A binder for this site on the universal stress protein from Fastidiosibacteraceae has to satisfy several kinds of chemistry at once. The site presents a β-strand with backbone groups available for hydrogen bonding, nonpolar side chains on neighbouring helices and loops, and charges of both signs. Polar groups that give up water on binding need new partners, while nonpolar ones need a close fit. All structures and binding effects described here are computed from modelled interfaces, and none is measured.

Target sequence: MDNLQNKPLRVLYALDIYEKHKCIIDEASLRLFPQNTEFHIITVIPKVLDTTGFLIGVINELNQNQLDAAKSKLMQLVSPLETQYHFASAVIIDNSVVSAISEYVDHQHIDCVIINGQKHGLWERHVTGNQEKIVGMLDCDVIISKKSYLNRINKQVQKKRELIH

Starting design, a 69-residue minibinder: MDDRTALRKLLKALLAYRELREEAGGRDDDRRVVVETDDFIIVLKSPRADEIFDYMVDKLEEILEELER

This is the structural model for those sequences.
Amino acid sequence: MDNLQNKPLRVLYALDIYEKHKCIIDEASLRLFPQNTEFHIITVIPKVLDTTGFLIGVINELNQNQLDAAKSKLMQLVSPLETQYHFASAVIIDNSVVSAISEYVDHQHIDCVIINGQKHGLWERHVTGNQEKIVGMLDCDVIISKKSYLNRINKQVQKKRELIH
Amino acid sequence: MDDRTALRKLLKALLAYRELREEAGGRDDDRRVVVETDDFIIVLKSPRADEIFDYMVDKLEEILEELER
Repeated sequence: MDNLQNKPLRVLYALDIYEKHKCIIDEASLRLFPQNTEFHIITVIPKVLDTTGFLIGVINELNQNQLDAAKSKLMQLVSPLETQYHFASAVIIDNSVVSAISEYVDHQHIDCVIINGQKHGLWERHVTGNQEKIVGMLDCDVIISKKSYLNRINKQVQKKRELIH
Repeated sequence: MDDRTALRKLLKALLAYRELREEAGGRDDDRRVVVETDDFIIVLKSPRADEIFDYMVDKLEEILEELER
């Protein structure tokens, strides 16, 4: 207790902000950490590449528009929570999600990372190879919410609706 | 929801960690603990892991009790 009060935790949520399923970042999830916790929220989006060389200006504008849109969506998620919690947020453009998170963890000295394993490729969800990479690359505590949990619940709801028809 | 169901499953995973730590008899100085359930993967290896775990368990129990009222 005294260590948590004297040295604030730095907790990172790594999210796919375009995922339509419920994310684990909400008021209940944030209460799992002390009030003085420094929360970080990042999302990682891919960089669009121009392999032809003819479209450099268009590709640069597209990448900037995607960055601006991701920033806007991230702010929509964070704004309701800022009345109670301190947040740092960032949109990172990188084609390697795990490397982007690892670099953020190292540079910001994150104590614990919470990752939502969404199907949009923020994390590959299948356990053995990806689990070893995550543990090997992140020098902090890690909690991963598996995508299969959310998919399993959705399938159960669909089966009930089909039976009622 | 189902926030209640997700939080109960997280609490169950953290309590499984407690049992593994007690069976190890405190011999996890240079070892990491990995708990995998159907819903979560939890890796606790930092020097602050026990502080984080204890706080989370206490708060999960508190939150779940509130939601049942």

Initially, the binder's second strand pairs with the target's strand at Val142 and Ile144, and its second helix lies across the target's Leu9, Leu32 and Phe33. Each candidate carries substitutions in the binder and is compared with the template, the best design up to that point.

## Candidate 1: Asp38Pro + Ile41Arg + Ile63Ser

With Asp38Pro + Ile41Arg + Ile63Ser, the predicted affinity for the target rises. Pro38, like the aspartate before it, only grazes the target, though proline may stiffen this loop. Arg41 keeps the backbone hydrogen bond to the target's Ile144 but gives up isoleucine's packing, and Ser63 loses touch with the target's Ala28 and Arg31. The binder also shifts, bringing its Ser46 against the target's Cys140 and its Ile52 against the target's Asp141. No single substitution can be credited, and all three enter the template.

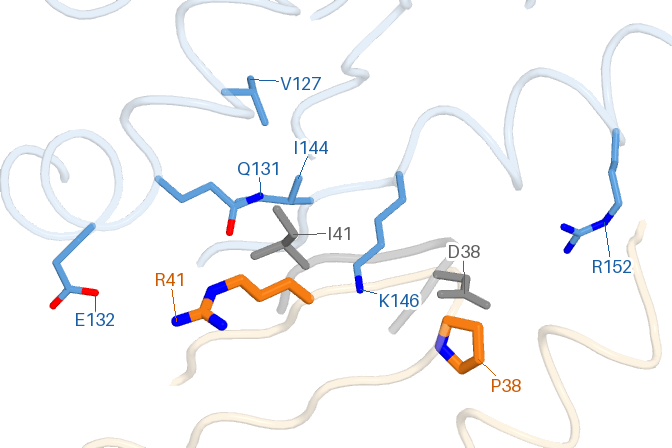
Ile41Arg and Asp38Pro with target residues including Glu132, Ile144 and Lys146; old side chains are gray, new ones orange and the target's residues blue. In every panel, a dashed line is a polar contact in that particular model; some don't hold up in repeat predictions, and the text doesn't count them.

## Candidate 2: Phe40Thr + Arg41Gln

For Phe40Thr + Arg41Gln, the prediction is much weaker binding than the template's. Phe40 rests against the target's Ser145 and Tyr149, which the smaller threonine hardly reaches, while Gln41 preserves the backbone pairing. The binder's Glu36 and Thr37 also lose their bonds to the target's Lys146. Removing the ring plausibly loosens this end of the interface, although the glutamine may contribute.

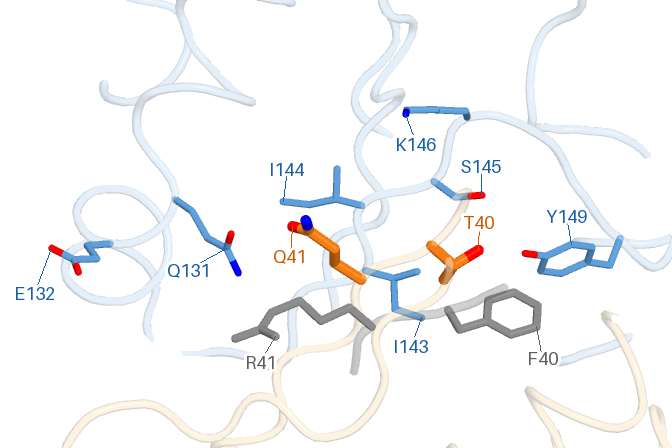
Arg41Gln and Phe40Thr with target residues including Ile144, Ser145 and Tyr149.

## Candidate 3: Asp39Asn

In the models, Asp39Asn appears to compromise binding severely. The neutral amide retains the backbone hydrogen bond to the target's Lys146 but loses both the salt bridge to its Arg152 and the contact with its Tyr149. The binder's Thr37 also stops bonding to that lysine. Disturbed seating of the loop may be responsible, so the result need not imply a requirement for negative charge.

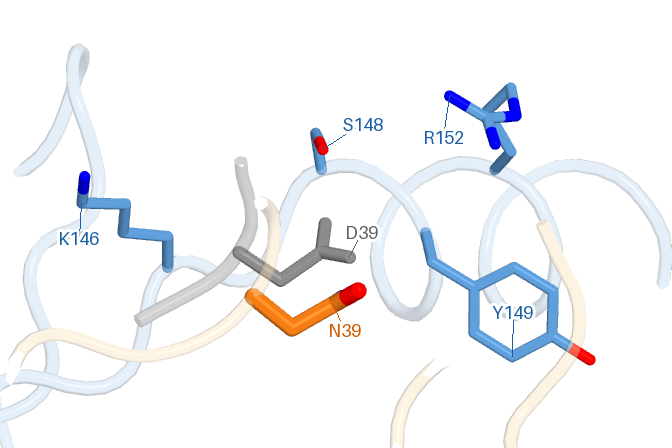
Asp39Asn with the target's Lys146, Ser148, Tyr149 and Arg152.

## Candidate 4: Asp39Tyr + Lys59Ser

If the template receives Asp39Tyr + Lys59Ser, it is expected to bind less strongly. Tyr39 keeps the backbone bond and lies against the target's Tyr149 and Leu150, giving up the salt bridge to its Arg152. Ser59 touches the target's Phe33 as well as the Leu32 that lysine reached. The added contacts bring no net benefit, and either substitution could carry the cost.

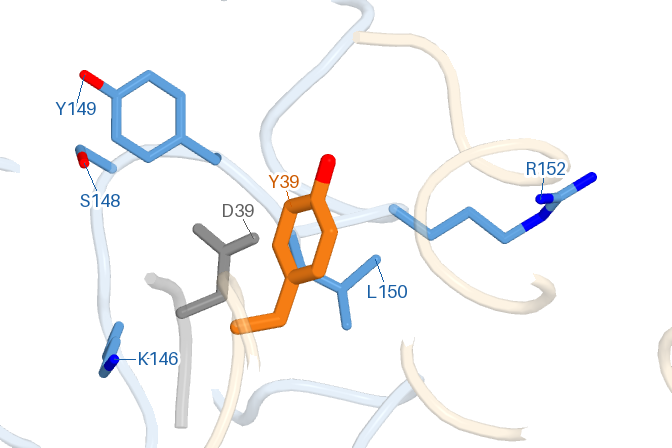
Asp39Tyr with target residues including Tyr149, Leu150 and Arg152.

## Candidate 5: Val43Gly + Ile52Met + Met56Ile

The Val43Gly + Ile52Met + Met56Ile variant's computed affinity decreases sharply. The models find no reliable placement for it, so its contacts cannot be described. In the template, Val43 pairs with the target's Val142 and covers its Val135, while Ile52 and Met56 meet the target's Leu9 and Leu32, respectively. Glycine favors strands poorly, and the helix substitutions alter branching, so both regions may be disrupted.

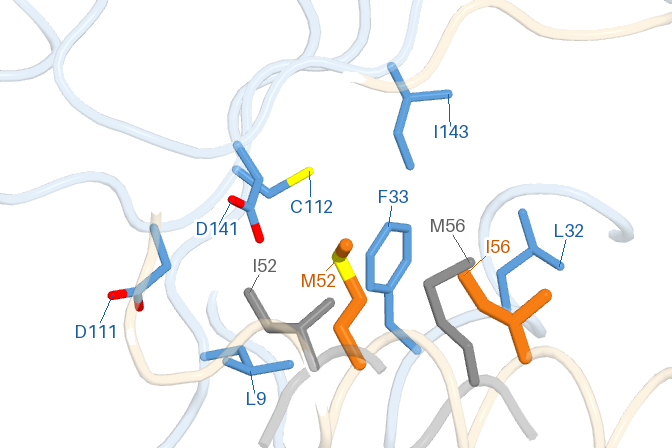
Ile52Met and Met56Ile with target residues including Leu9, Leu32 and Asp141.

## Candidate 6: Ala6Arg + Phe40Leu + Ile52Thr

With Ala6Arg + Phe40Leu + Ile52Thr, predicted affinity falls. Arg6 still touches the target's Tyr149 but brings positive charge near its Arg152. Leu40 retains contact with the target's Ser145 while losing Tyr149, and Thr52 exchanges the target's Leu9, Asp111 and Asp141 for Phe33. Charge repulsion and reduced nonpolar bulk are both reasonable explanations, which this candidate cannot separate.

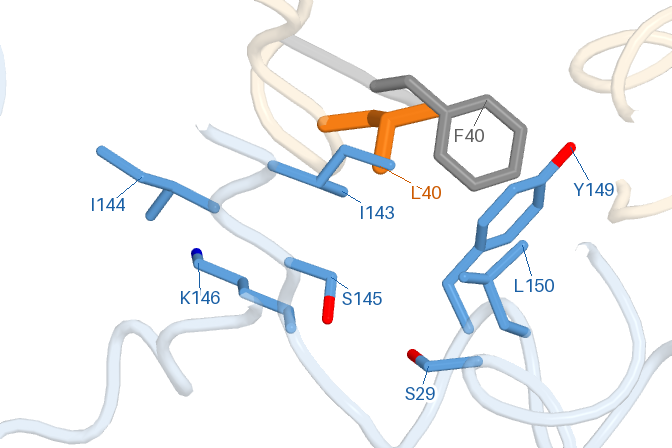
Phe40Leu with target residues including Ile143, Ser145 and Tyr149.

## Candidate 7: Asp2Glu + Glu36Phe + Arg41Trp

Asp2Glu + Glu36Phe + Arg41Trp is predicted to bind far more weakly than the template. Position 2 goes from a marginal contact to none that persists. Phe36 forfeits the salt bridge to the target's Lys146 and finds no replacement, and the binder's Thr37 and Asp39 also lose polar contacts. Trp41 spreads over the target's Gln131, Glu132 and Ile144, but this extra surface apparently cannot compensate.

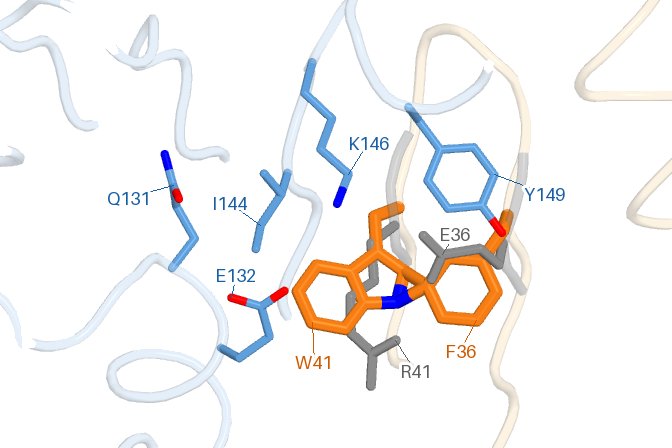
Arg41Trp and Glu36Phe with target residues including Gln131, Glu132, Ile144 and Lys146.

## Candidate 8: Phe40Tyr

According to the calculations, Phe40Tyr appears to boost binding. The ring stays against the target's Ser145, leaves its Tyr149, and now touches and hydrogen-bonds to its Asp26. A phenolic hydroxyl is a good donor to a carboxylate, so tyrosine probably adds a polar anchor while preserving aromatic bulk. Elsewhere, the binder's Asp3 gains a salt bridge to the target's Lys147, and its Asp39 moves from the target's Tyr149 to that lysine. Tyr40 joins the template.

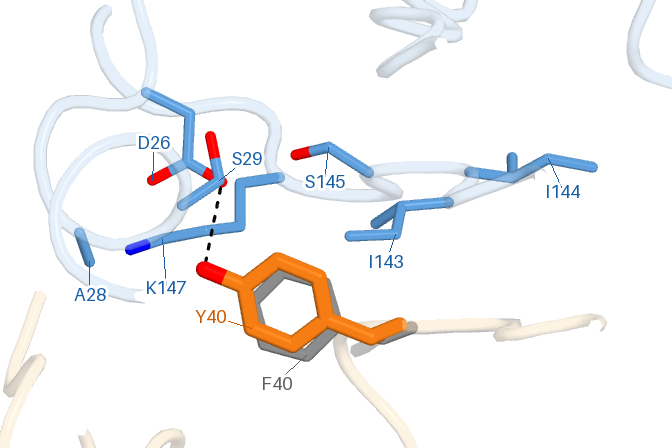
Phe40Tyr with target residues including Asp26, Ser145 and Lys147.

## Candidate 9: Asp3Gln + Lys59Arg

Given Asp3Gln + Lys59Arg, the binder is expected to bind about as strongly as before. Gln3 trades the salt bridge to the target's Lys147 for contact with its Ala28. Arg59 remains against the target's Leu32 and Phe33, leaves Pro34, and hydrogen-bonds to the backbone of Arg31 and Phe33. Either both exchanges matter little or they cancel, and the template is kept.

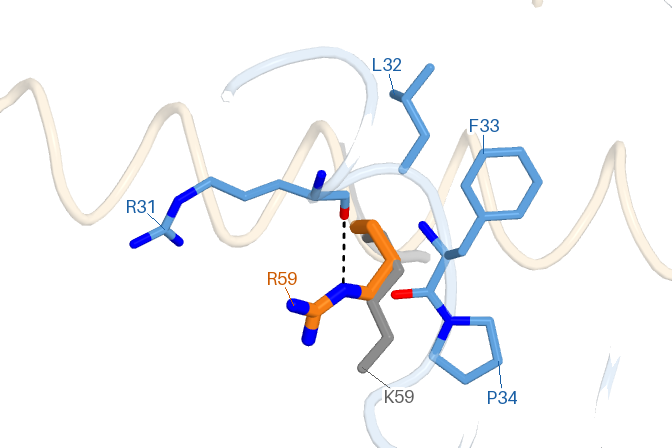
Lys59Arg with the target's Arg31, Leu32, Phe33 and Pro34.

## Candidate 10: Ile42Leu

The Ile42Leu variant's modelled affinity decreases. Both isomers sit against the target's Ile143, and the scattered gains and losses elsewhere offer no clear explanation. One possibility is that isoleucine, branched at its β-carbon, better supports the strand conformation needed for pairing.

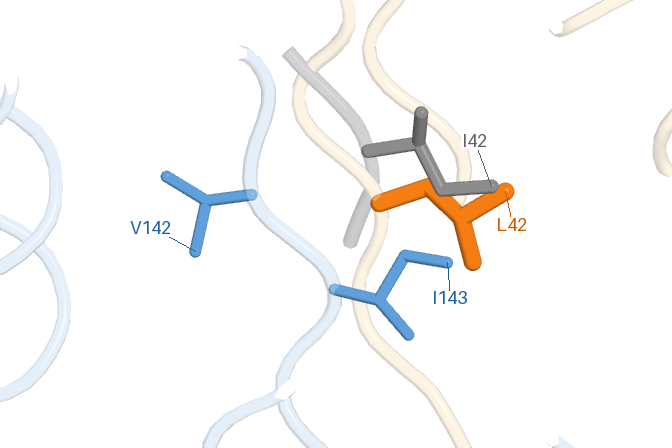
Ile42Leu with the target's Val142 and Ile143.

## Candidate 11: Leu10Phe + Thr37Glu + Tyr55Ile

With Leu10Phe + Thr37Glu + Tyr55Ile, predicted affinity falls steeply. Position 10 moves from the target's Leu32 to its Leu150, Glu37 loses threonine's hydrogen bond to the target's Lys146, and Ile55 keeps the target's Pro34 but no longer reaches its Leu9. The whole binder shifts, and its Glu36 and Tyr40 lose their bonds to the target's Lys146 and Asp26, respectively. The cost seems to be spread across the interface.

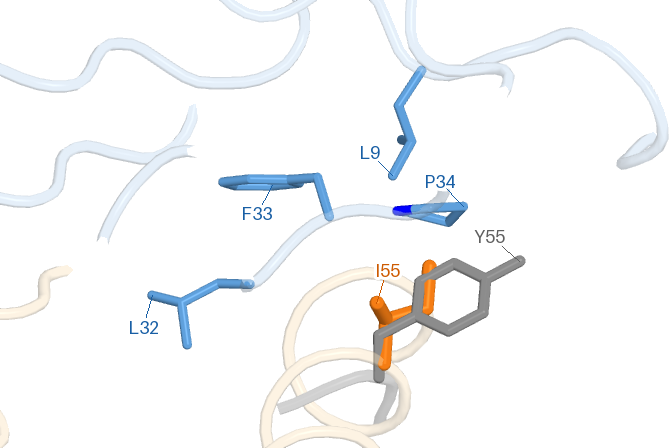
Tyr55Ile, with the old binder laid onto the new pose, and the target's Leu9, Leu32, Phe33 and Pro34.

## Candidate 12: Asp39Glu + Ala49Ile

For Asp39Glu + Ala49Ile, the computed verdict is greatly weakened binding. Glu39 keeps the backbone bond, leaves the target's Lys147 for its Tyr149, and forms a salt bridge with its Arg152. Ile49 loses alanine's faint contact with the target's Asp141, while the binder's neighbouring Arg48 withdraws from the target's Leu9 and Asp111. Added bulk may displace the start of the second helix; in any case, the salt bridge does not rescue this candidate.

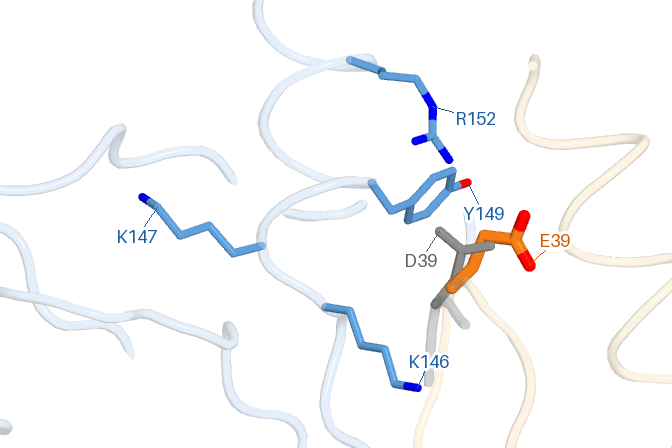
Asp39Glu with the target's Lys146, Lys147, Tyr149 and Arg152.

## Candidate 13: Ile52Asn + Lys59Phe

In the models, Ile52Asn + Lys59Phe appears to compromise binding heavily. Phe59 meets the same target residues as lysine: Leu32, Phe33 and Pro34. Asn52 loses the target's Asp141 and sets a polar amide against its Leu9, and the binder's Arg48 loses its hydrogen bond to the backbone of the target's Lys7. Desolvating an amide beside leucine is a plausible penalty, though the phenylalanine cannot be excluded.

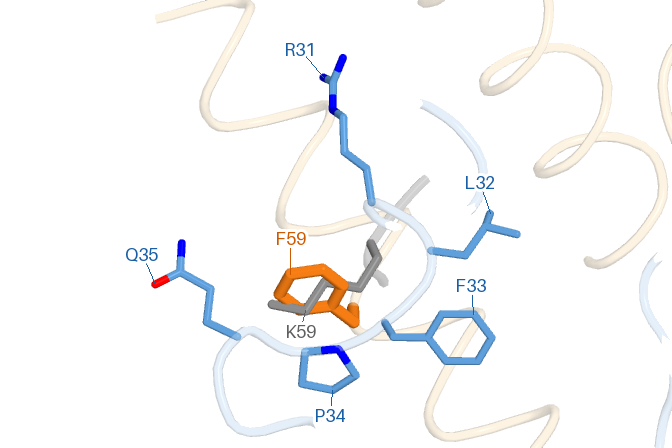
Lys59Phe with target residues including Leu32, Phe33 and Pro34.

## Candidate 14: Val43Leu

If Val43Leu is introduced, the binder is predicted to bind less strongly. Leucine preserves both the backbone pairing with the target's Val142 and the contact with its Val135, and the binder's Arg41 even gains a salt bridge to the target's Glu132. These contacts do not account for the decline. As at position 42, the loss of β-branching may matter.

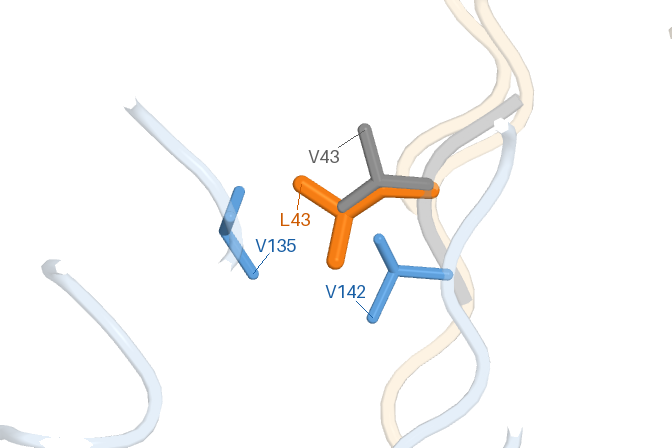
Val43Leu with the target's Val135 and Val142.

## Candidate 15: Asp3Gln + Asp39Ala

The Asp3Gln + Asp39Ala variant's predicted affinity increases. Both aspartates had engaged the target's Lys147; now Gln3 meets its Ala28, and Ala39 meets its Tyr149 while keeping the backbone bond to its Lys146. The binder's Ala6 and Tyr40 also close around that tyrosine. A small nonpolar residue may let the loop settle more snugly than asparagine, tyrosine or glutamate does. Asp3Gln brought no gain alongside Lys59Arg, which hints at a role for alanine without isolating it. Both substitutions enter the template.

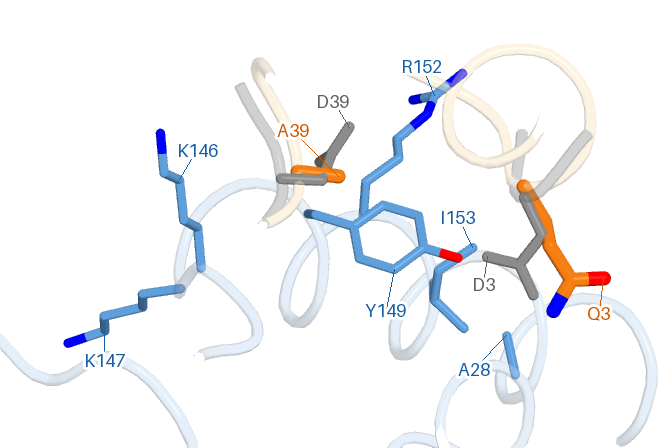
Asp39Ala and Asp3Gln with target residues including Ala28, Lys146, Lys147 and Tyr149.

## Candidate 16: Lys59Met

With Lys59Met, predicted affinity stays about where it was. Methionine loses the target's Arg31 but covers its Leu32, Phe33 and Pro34 as lysine does, suggesting that a long, flexible chain serves here with or without charge. The template is retained.

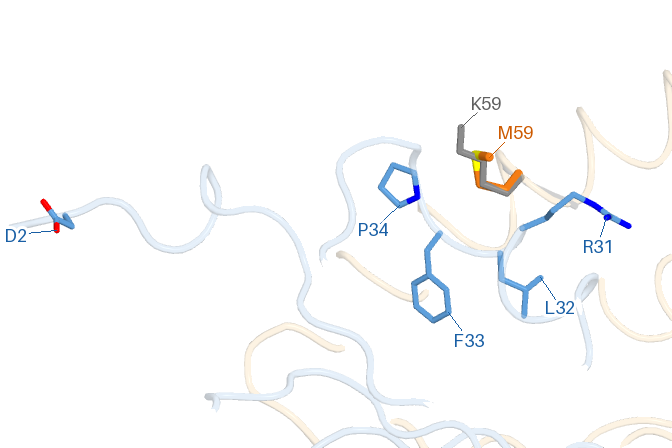
Lys59Met with target residues including Arg31, Leu32, Phe33 and Pro34.

## The resulting design

Candidate 15 is the best overall, with a confidently modelled interface and predicted binding far stronger than that of the starting design. It carries Asp3Gln + Asp38Pro + Asp39Ala + Phe40Tyr + Ile41Arg + Ile63Ser.

Final sequence: MDQRTALRKLLKALLAYRELREEAGGRDDDRRVVVETPAYRIVLKSPRADEIFDYMVDKLEESLEELER

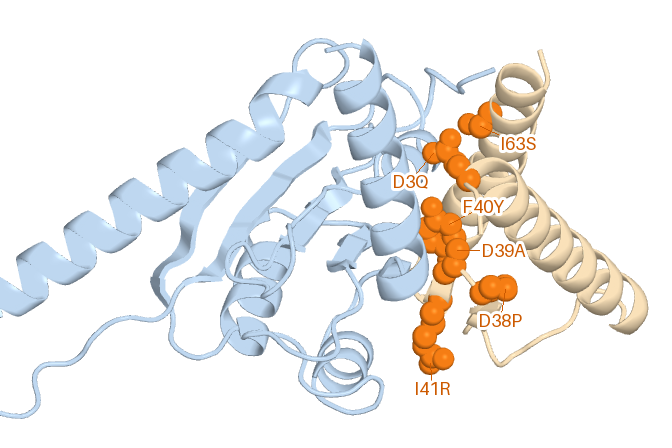
The whole final complex, with the target pale blue, the binder pale orange and the side chains that differ from the start as orange spheres.

The predictions favor a binder whose residues 39, 41 and 43 pair through the backbone with the target's Lys146, Ile144 and Val142, flanked by hydrogen bonds from binder residues 45, 46 and 48. On the strand, β-branched Ile42 and Val43 are each preferred to leucine, and tyrosine at 40 offers both a ring and a hydrogen bond to the target's Asp26. On evidence from combined substitutions, the models also favor small residues at 6 and 39 beside the target's Tyr149, Glu36 and Thr37 at its Lys146, and Arg41 near its Glu132.

On the second helix, the favored designs keep Ile52, Tyr55, Met56 and Leu60 over the target's nonpolar patch around Leu9, Leu32 and Pro34, while position 59 accepts lysine or methionine. Changes best avoided are an amide at 39 and, less certainly, loss of the ring at 40, glycine at 43, bulk at 49, polarity at 52 and positive charge near the target's Arg152. Throughout, an extra salt bridge or a larger side chain appears to count for less than a close fit along the paired strands.